The target is an acyl carrier protein from Burkholderiales, or possibly one domain of it: MDNHDKLRHAFTEVMKLDAARVTDALAYGEAPEWDSLAHMALVAELENAFGLMLDTEDIIAMSSVAEIRRILGRLGVQF

The starting binder is an antibody Fv: VH: QVQLQQPGADLVRPGVSVKLSCKASGYTFTLSAINWVKQRPGQGLEWIGMILTNNGSARLSQKFKDKATLTVDKSSSTAYMQLSSPTSEDSAVYYCARLERGPYKKIYWGQGTLVTVSA VL: DIVLTQSPASLTVSLGQRATISCRASKSVRIKSANALEWYQQKPGQPPKLLIYRASNLDSGIPARFSGSGSRTDFTLTINPVEADDVATYYCQQDLIYLKTFGGGTKLEIK

This is the structural model for those sequences.
Amino acid sequence: MDNHDKLRHAFTEVMKLDAARVTDALAYGEAPEWDSLAHMALVAELENAFGLMLDTEDIIAMSSVAEIRRILGRLGVQF
Amino acid sequence: QVQLQQPGADLVRPGVSVKLSCKASGYTFTLSAINWVKQRPGQGLEWIGMILTNNGSARLSQKFKDKATLTVDKSSSTAYMQLSSPTSEDSAVYYCARLERGPYKKIYWGQGTLVTVSA
Amino acid sequence: DIVLTQSPASLTVSLGQRATISCRASKSVRIKSANALEWYQQKPGQPPKLLIYRASNLDSGIPARFSGSGSRTDFTLTINPVEADDVATYYCQQDLIYLKTFGGGTKLEIK
């Protein structure tokens, strides 16, 4: 899978969302599927998919798909 | 419904690590996490950390990063918290609580284990 | 970490009166439209019992005389009218994202 597909797959796997709903606007607190438990599971899935260890500040900042792309990009993931 | 079983008490010698158990009765396909909470006698609640039941991914509060280790055994539906190098400051009731994913907050509490670290 | 400050530390009211408990967060616990703030009741020898989630939503089976309000950093639990069964300690908890913290608690007594 390319990196866009890996990111989308993490969301659909954790949150059981249709892939079309995984847009940059999708955000914590806007989608009922994205609660604190789902967020922790999402972080674990992203760490596994991209071979990363995310720190607390970055985990807290991952409040939308757009923010996740920005943070992963800073950590070397190419989109 | 999910019920959590914790031993009622555990007497511990200083410096001898202890492993507390939290056994869930019932099985669910939903995403869940086991939270651990400390309460010293007459004191408030402190969150220790949480662990995902599906894959064992854990996060601990900064205060407990060097004190506690969280694990799960999926085959027995049991979560564990190990306290390293116990001191009298670790004497407390330790609760486990299972948080399940859903549109409403679904949380199930164990009855707690009273840990007494002898002087 | 987000620090939650509860006030008062203890509160004595008469049966039938209103009890008001405050919880103030050192940082906003709101992301978008969600306030990640819960209220718990705890009686001696028992685990905590969830009353209110997301600042204002009553958990299943909790009497309507309990209510929660507030946003971002300032939150209130109201018990009106207070009944004998309400003698307990009340805690606020934030669960913004995954790092959770509790307030120091408020003991409610009836005179």

The site combines a largely hydrophobic helical face, including L37, M40, A41, I59 and I60, with loops carrying Y28, G29, E30 and E33. Initially, VH lies over L37 to A41 and forms a salt bridge with E47, while VL meets Y28, H39, I59 and I60. Binder residues are marked VH or VL and numbered sequentially along each chain; unmarked residues belong to the target.

All structures and binding outcomes here come from computation, not experiment. Each trial is compared with the parent sequence, the best design up to that point.

## Trial 1: VH 31 and 59, VL 98

With L to P at VH position 31, R to K at VH position 59 and Y to F at VL position 98, the binder is predicted to bind less readily. No reliable pose emerges. In the parent sequence, VH L31 packs against L37 and A41, VH R59 pairs with E47, and VL Y98 hydrogen-bonds to T56. Disturbing any of these could be responsible.

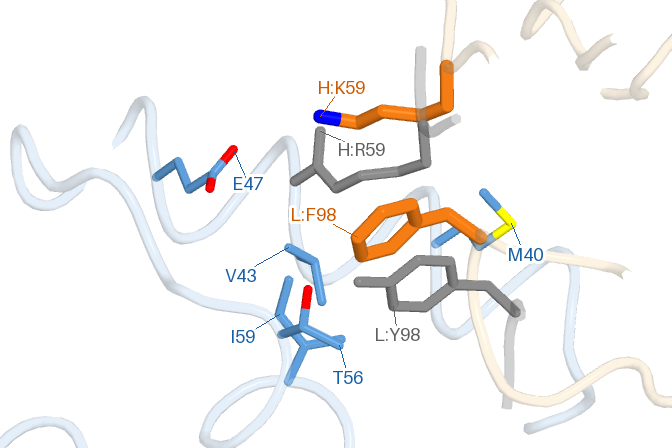
VL Y98F and VH R59K near M40, E47, T56 and I59, with old side chains gray, new ones orange and target residues blue. Here and below, any dashes link polar atoms that lie close in one sampled model; the text goes by what most predictions agree on, which may be fewer bonds.

## Trial 2: VH 101, VL 100

Substituting R to H at VH position 101 and K to I at VL position 100 reduces predicted affinity. VH R101, in CDR-H3, hydrogen-bonds to the backbone of M15 and E33, whereas VL K100 only grazes S36. Both substitutions remove positive charge against an acidic target, but the variant's pose is too uncertain to establish a cause.

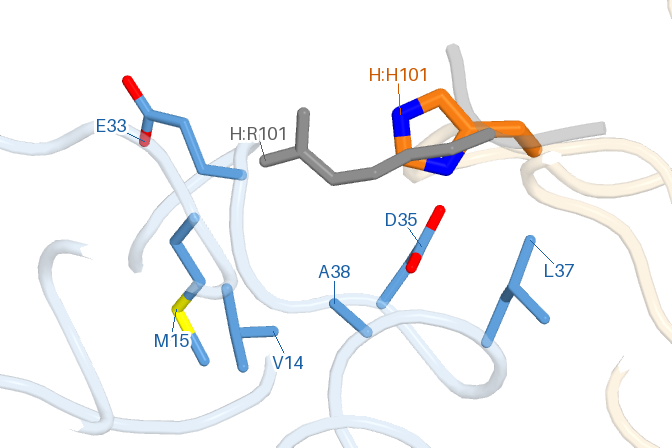
VH R101H near M15, E33 and D35.

## Trial 3: VH 32, VL 95 and 99

The variant with S to L at VH position 32, D to Q at VL position 95 and L to Y at VL position 99 is modelled as a weaker binder. The original residues only brush L37, Y28, S36, T56 and I60. All three replacements are larger and may crowd the interface, although no dependable pose shows this.

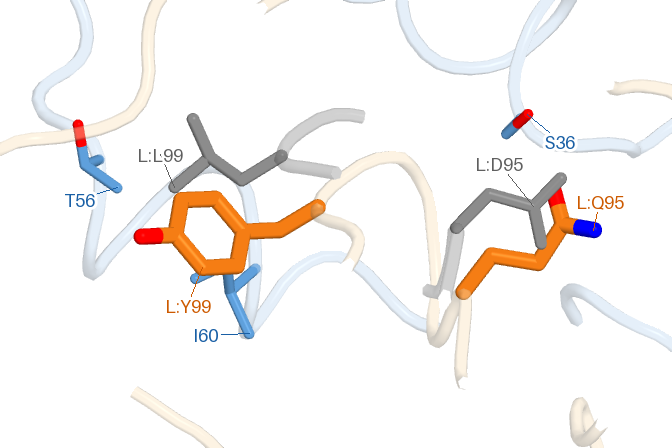
VL D95Q and VL L99Y near S36, T56 and I60.

## Trial 4: VH 33 and 101, VL 36

Combining A to G at VH position 33, R to H at VH position 101 and A to F at VL position 36 gives a predicted gain in affinity. Where alanine made no steady contact, VL F36 in CDR-L1 packs against Y28 and G29, plausibly because a flat ring suits a tyrosine and exposed glycine backbone. VH H101 keeps the backbone hydrogen bond to E33 but loses M15. VH G33 still grazes L37, which VH M50 now also reaches. Since VH H101 also appeared in trial 2, its effect is ambiguous. All three substitutions are carried forward.

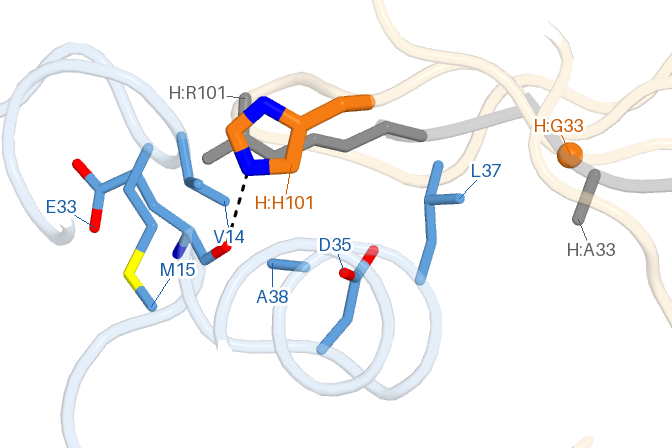
VH R101H and VH A33G near M15, E33 and L37.

## Trial 5: VH 31, VL 36

For the variant with L to R at VH position 31 and F to I at VL position 36, predicted binding strength shrinks sharply. VH R31 trades packing on A41 for a position near the like-charged K16, and VL I36 retains Y28 but loses G29. Either could be costly. New CDR-H3 contacts, including a salt bridge from VH K105 to D35, do not compensate.

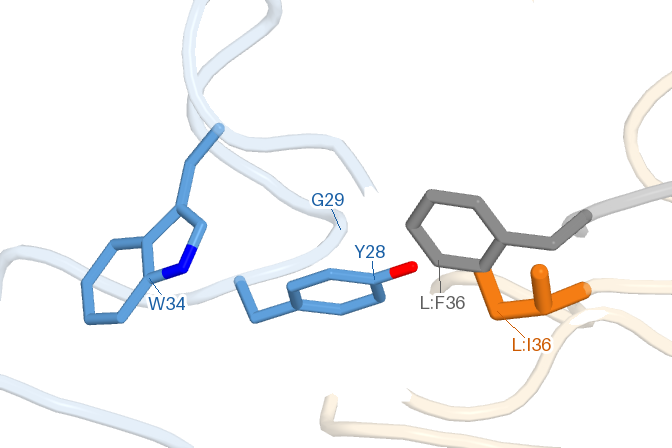
VL F36I near Y28, G29 and W34.

## Trial 6: VL 36 and 54

Two substitutions are made in VL: F to K at position 36 and R to L at position 54. The computed outcome is a steep decline. VL K36 scarcely reaches Y28, and neither residue at VL position 54 contacts the target steadily, so the missing ring is the likelier cause. The CDR-H3 contacts of trial 5 recur, perhaps reflecting a shifted pose.

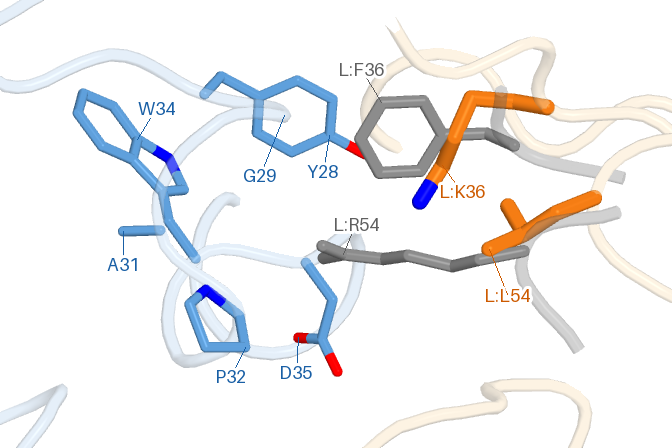
VL F36K and VL R54L near Y28, G29, P32 and D35.

## Trial 7: VH 31 and 33, VL 31

Given L to I at VH position 31, G to W at VH position 33 and I to Q at VL position 31, the binder is expected to bind far less readily. VH W33 packs against L37, M40 and A41 and hydrogen-bonds to the L37 backbone. However, VH M50 loses L37, VH L52 loses M40, and VH I31 leaves A41, suggesting that the bulky indole displaces its neighbours. VL Q31 keeps the packing on Y28.

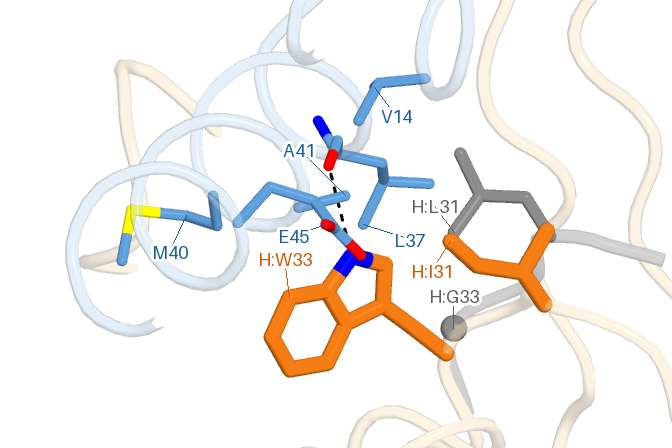
VH G33W and VH L31I near L37, M40, A41 and E45.

## Trial 8: VH 52 and 103

Substituting L to F at position 52 and P to Y at position 103 of VH greatly reduces predicted affinity, and no trustworthy pose remains. VH L52, in CDR-H2, lies against L37, M40 and A41, where a rigid ring may not fit. VH P103 only skims P32, but replacing a proline could reshape CDR-H3.

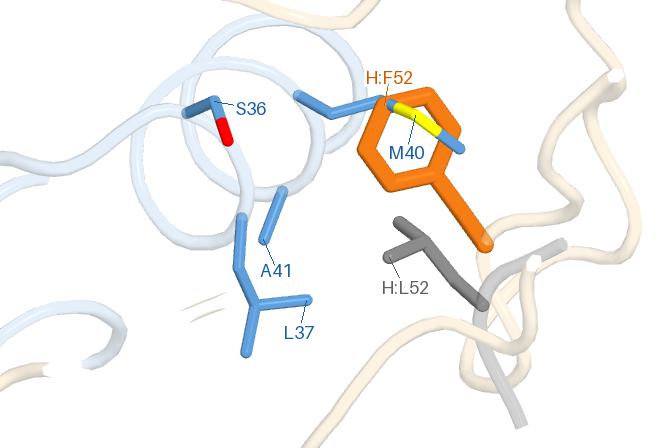
VH L52F near L37, M40 and A41, with the variant overlaid on the parent sequence's pose.

## Trial 9: VL 31 and 98

The variant with I to S at position 31 and Y to F at position 98 of VL is modelled as an improved binder. VL S31 preserves the packing on Y28 and adds a hydrogen bond to its backbone. VL F98, in CDR-L3, keeps I59 and gains M40, hydrophobic partners suited to a ring without a hydroxyl. VL L96 also gains contact with Y28. Both substitutions are kept, so VL F98, present in trial 1, is acceptable in this context.

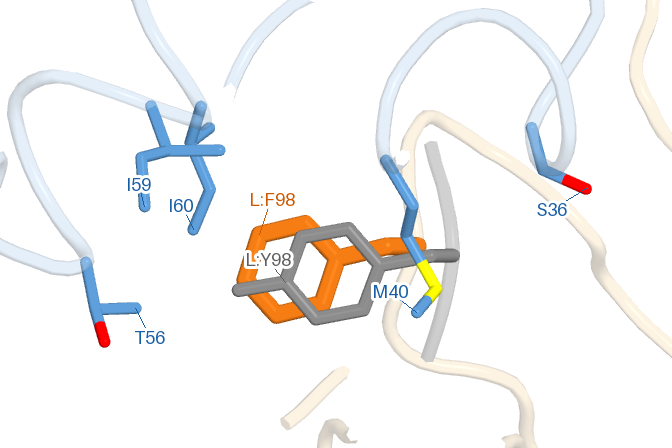
VL Y98F near M40, T56 and I59.

## Trial 10: VL 32 and 97

Pairing K to G at position 32 with I to F at position 97 of VL yields a computed gain in affinity. VL F97 retains isoleucine's backbone hydrogen bond to Y28 and packing on Y28, H39 and I60, and extends to S63. VL G32 gives up packing on A27 and E30, but VL S33 now hydrogen-bonds to E30, and VL A34 to G29 through their backbones. Glycine may let CDR-L1 settle against the target loop. Both enter the parent sequence.

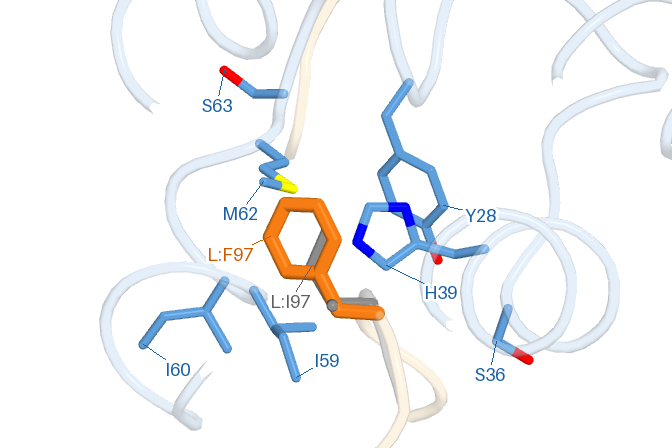
VL I97F near Y28, H39, I60 and S63.

## Trial 11: VH 51, VL 33

For the variant with I to A at VH position 51 and S to E at VL position 33, the expected strength of binding falls. Glutamate replaces serine's hydrogen bonds to G29 and E30 with a negative charge beside E30, and VL A34 loses its bond to G29. Repulsion seems a likelier cause than the loss of the faint contact between VH I51 and M40.

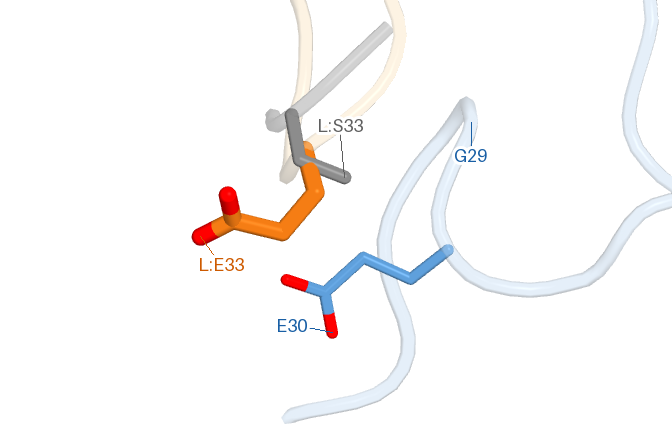
VL S33E near G29 and E30.

## Trial 12: VL 54 and 97

VL receives R to T at position 54 and F to D at position 97. The predicted outcome is a large decline. VL D97 loses the hydrogen bond to Y28 and the ring's packing, probably because a short, charged side chain suits this partly hydrophobic surface poorly. VL T54 loses light contacts around D35. VH L31 and VH L99 both leave L37, and the CDR-H3 contacts of trials 5 and 6 return.

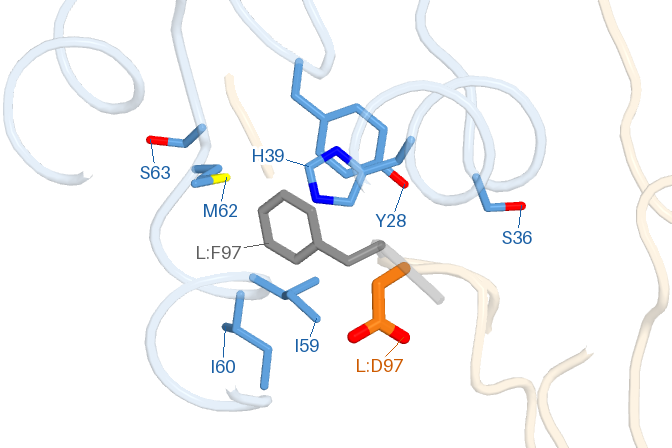
VL F97D near Y28, H39, I60 and S63.

## Trial 13: VH 29, VL 100

With F to S at VH position 29 and K to V at VL position 100, the binder is predicted to bind more readily. Neither new residue contacts the target steadily, so any effect is presumably indirect. VL D95 now hydrogen-bonds to S36 through its backbone instead of its side chain, VL F98 exchanges T56 for S36 and H39, and VL L96 leaves Y28. These shifts do not clearly explain the gain. Both substitutions are retained.

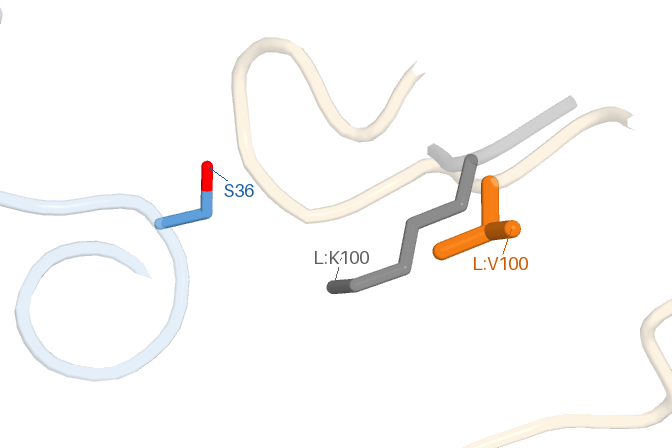
VL K100V near S36.

## Trial 14: VH 33 and 57

Substituting G to T at position 33 and S to G at position 57 of VH lowers modelled affinity. VH T33 packs on L37, but VH M50 loses that contact, as in trial 7, again suggesting competition for space. VH G57 drops serine's light contacts with M40 and A44, and VL F97 loses S63.

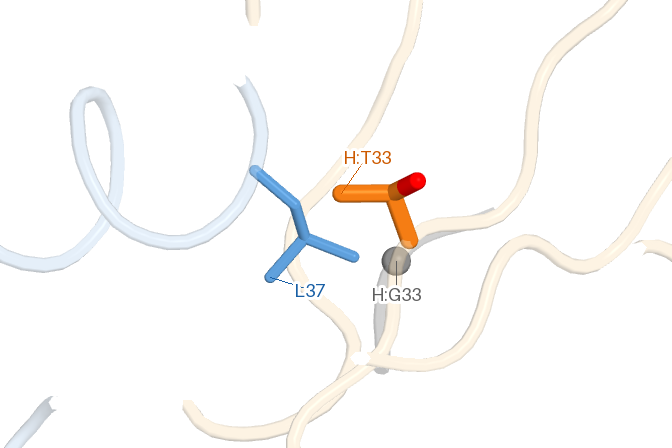
VH G33T near L37.

## Trial 15: VH 57, VL 36

The variant with S to A at VH position 57 and F to Y at VL position 36 is computed to be a poorer binder. VL Y36 keeps the packing on Y28 and G29 and adds a hydrogen bond to the G29 backbone, while VH A57 grazes M40 and A44 as serine did. The contacts leave this loss unexplained.

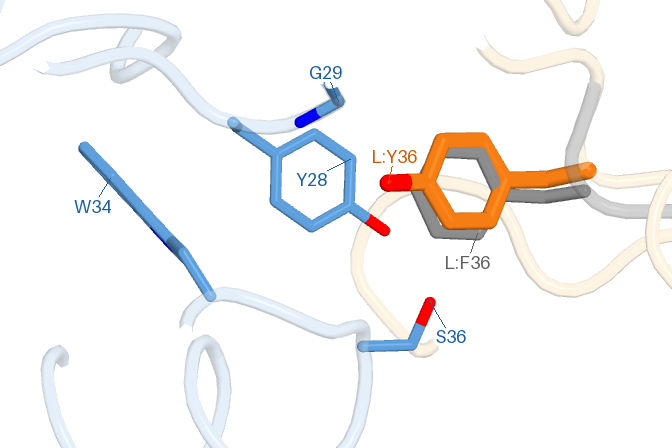
VL F36Y near Y28, G29 and W34.

## Trial 16: VL 31 and 32

Restoring the starting residues in VL, S to I at position 31 and G to K at position 32, gives a predicted loss in affinity. VL I31 packs on Y28 without serine's hydrogen bond. VL K32 reaches E30, but the backbone hydrogen bonds from VL S33 and VL A34 to the target loop disappear. This supports a joint role for the two small residues in seating CDR-L1.

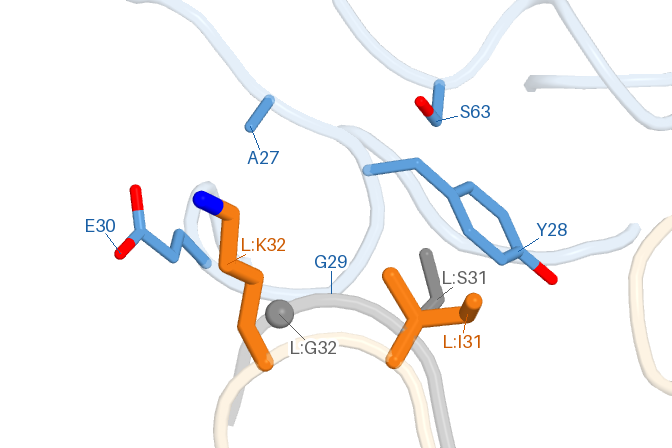
VL G32K and VL S31I near Y28, G29 and E30.

## The design and the target's preferences

The best design is that of trial 13, which also carries the substitutions of trials 4, 9 and 10. It has a confidently modelled interface and is predicted to bind far better than the starting Fv.

Its sequence is: VH: QVQLQQPGADLVRPGVSVKLSCKASGYTSTLSGINWVKQRPGQGLEWIGMILTNNGSARLSQKFKDKATLTVDKSSSTAYMQLSSPTSEDSAVYYCARLEHGPYKKIYWGQGTLVTVSA VL: DIVLTQSPASLTVSLGQRATISCRASKSVRSGSANFLEWYQQKPGQPPKLLIYRASNLDSGIPARFSGSGSRTDFTLTINPVEADDVATYYCQQDLFFLVTFGGGTKLEIK

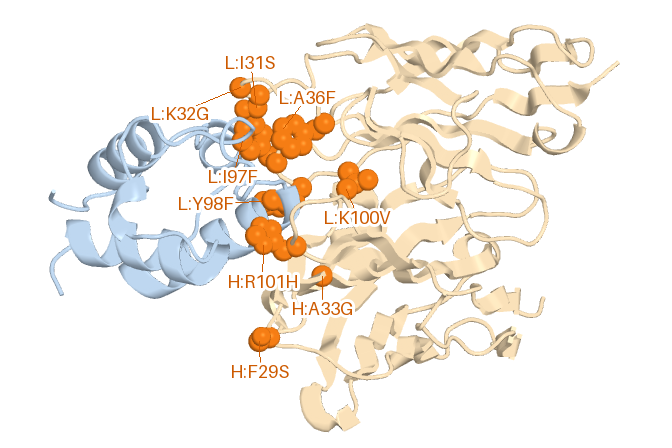
The final complex, with the target pale blue, the binder pale orange and side chains differing from the start as orange spheres.

Because substitutions were tested in groups, individual preferences are inferences. Against the Y28 to E30 loop, the predictions favor small residues at VL positions 31 to 34, which allow backbone hydrogen bonding, and phenylalanine at VL position 36. Phenylalanines at VL positions 97 and 98 cover Y28, H39, M40, I59 and I60. Over L37, M40 and A41, the favored arrangement uses leucines at VH positions 31, 52 and 99 and methionine at 50, with glycine at 33 leaving them room. At the edges, VH R59 pairs with E47 and VH H101 bonds to the E33 backbone.

The predictions disfavor negative charge beside E30, positive charge near K16, charged replacements for the rings at VL positions 36 and 97, and added bulk at VH positions 33 and 52. A new contact is of doubtful value when it displaces existing ones.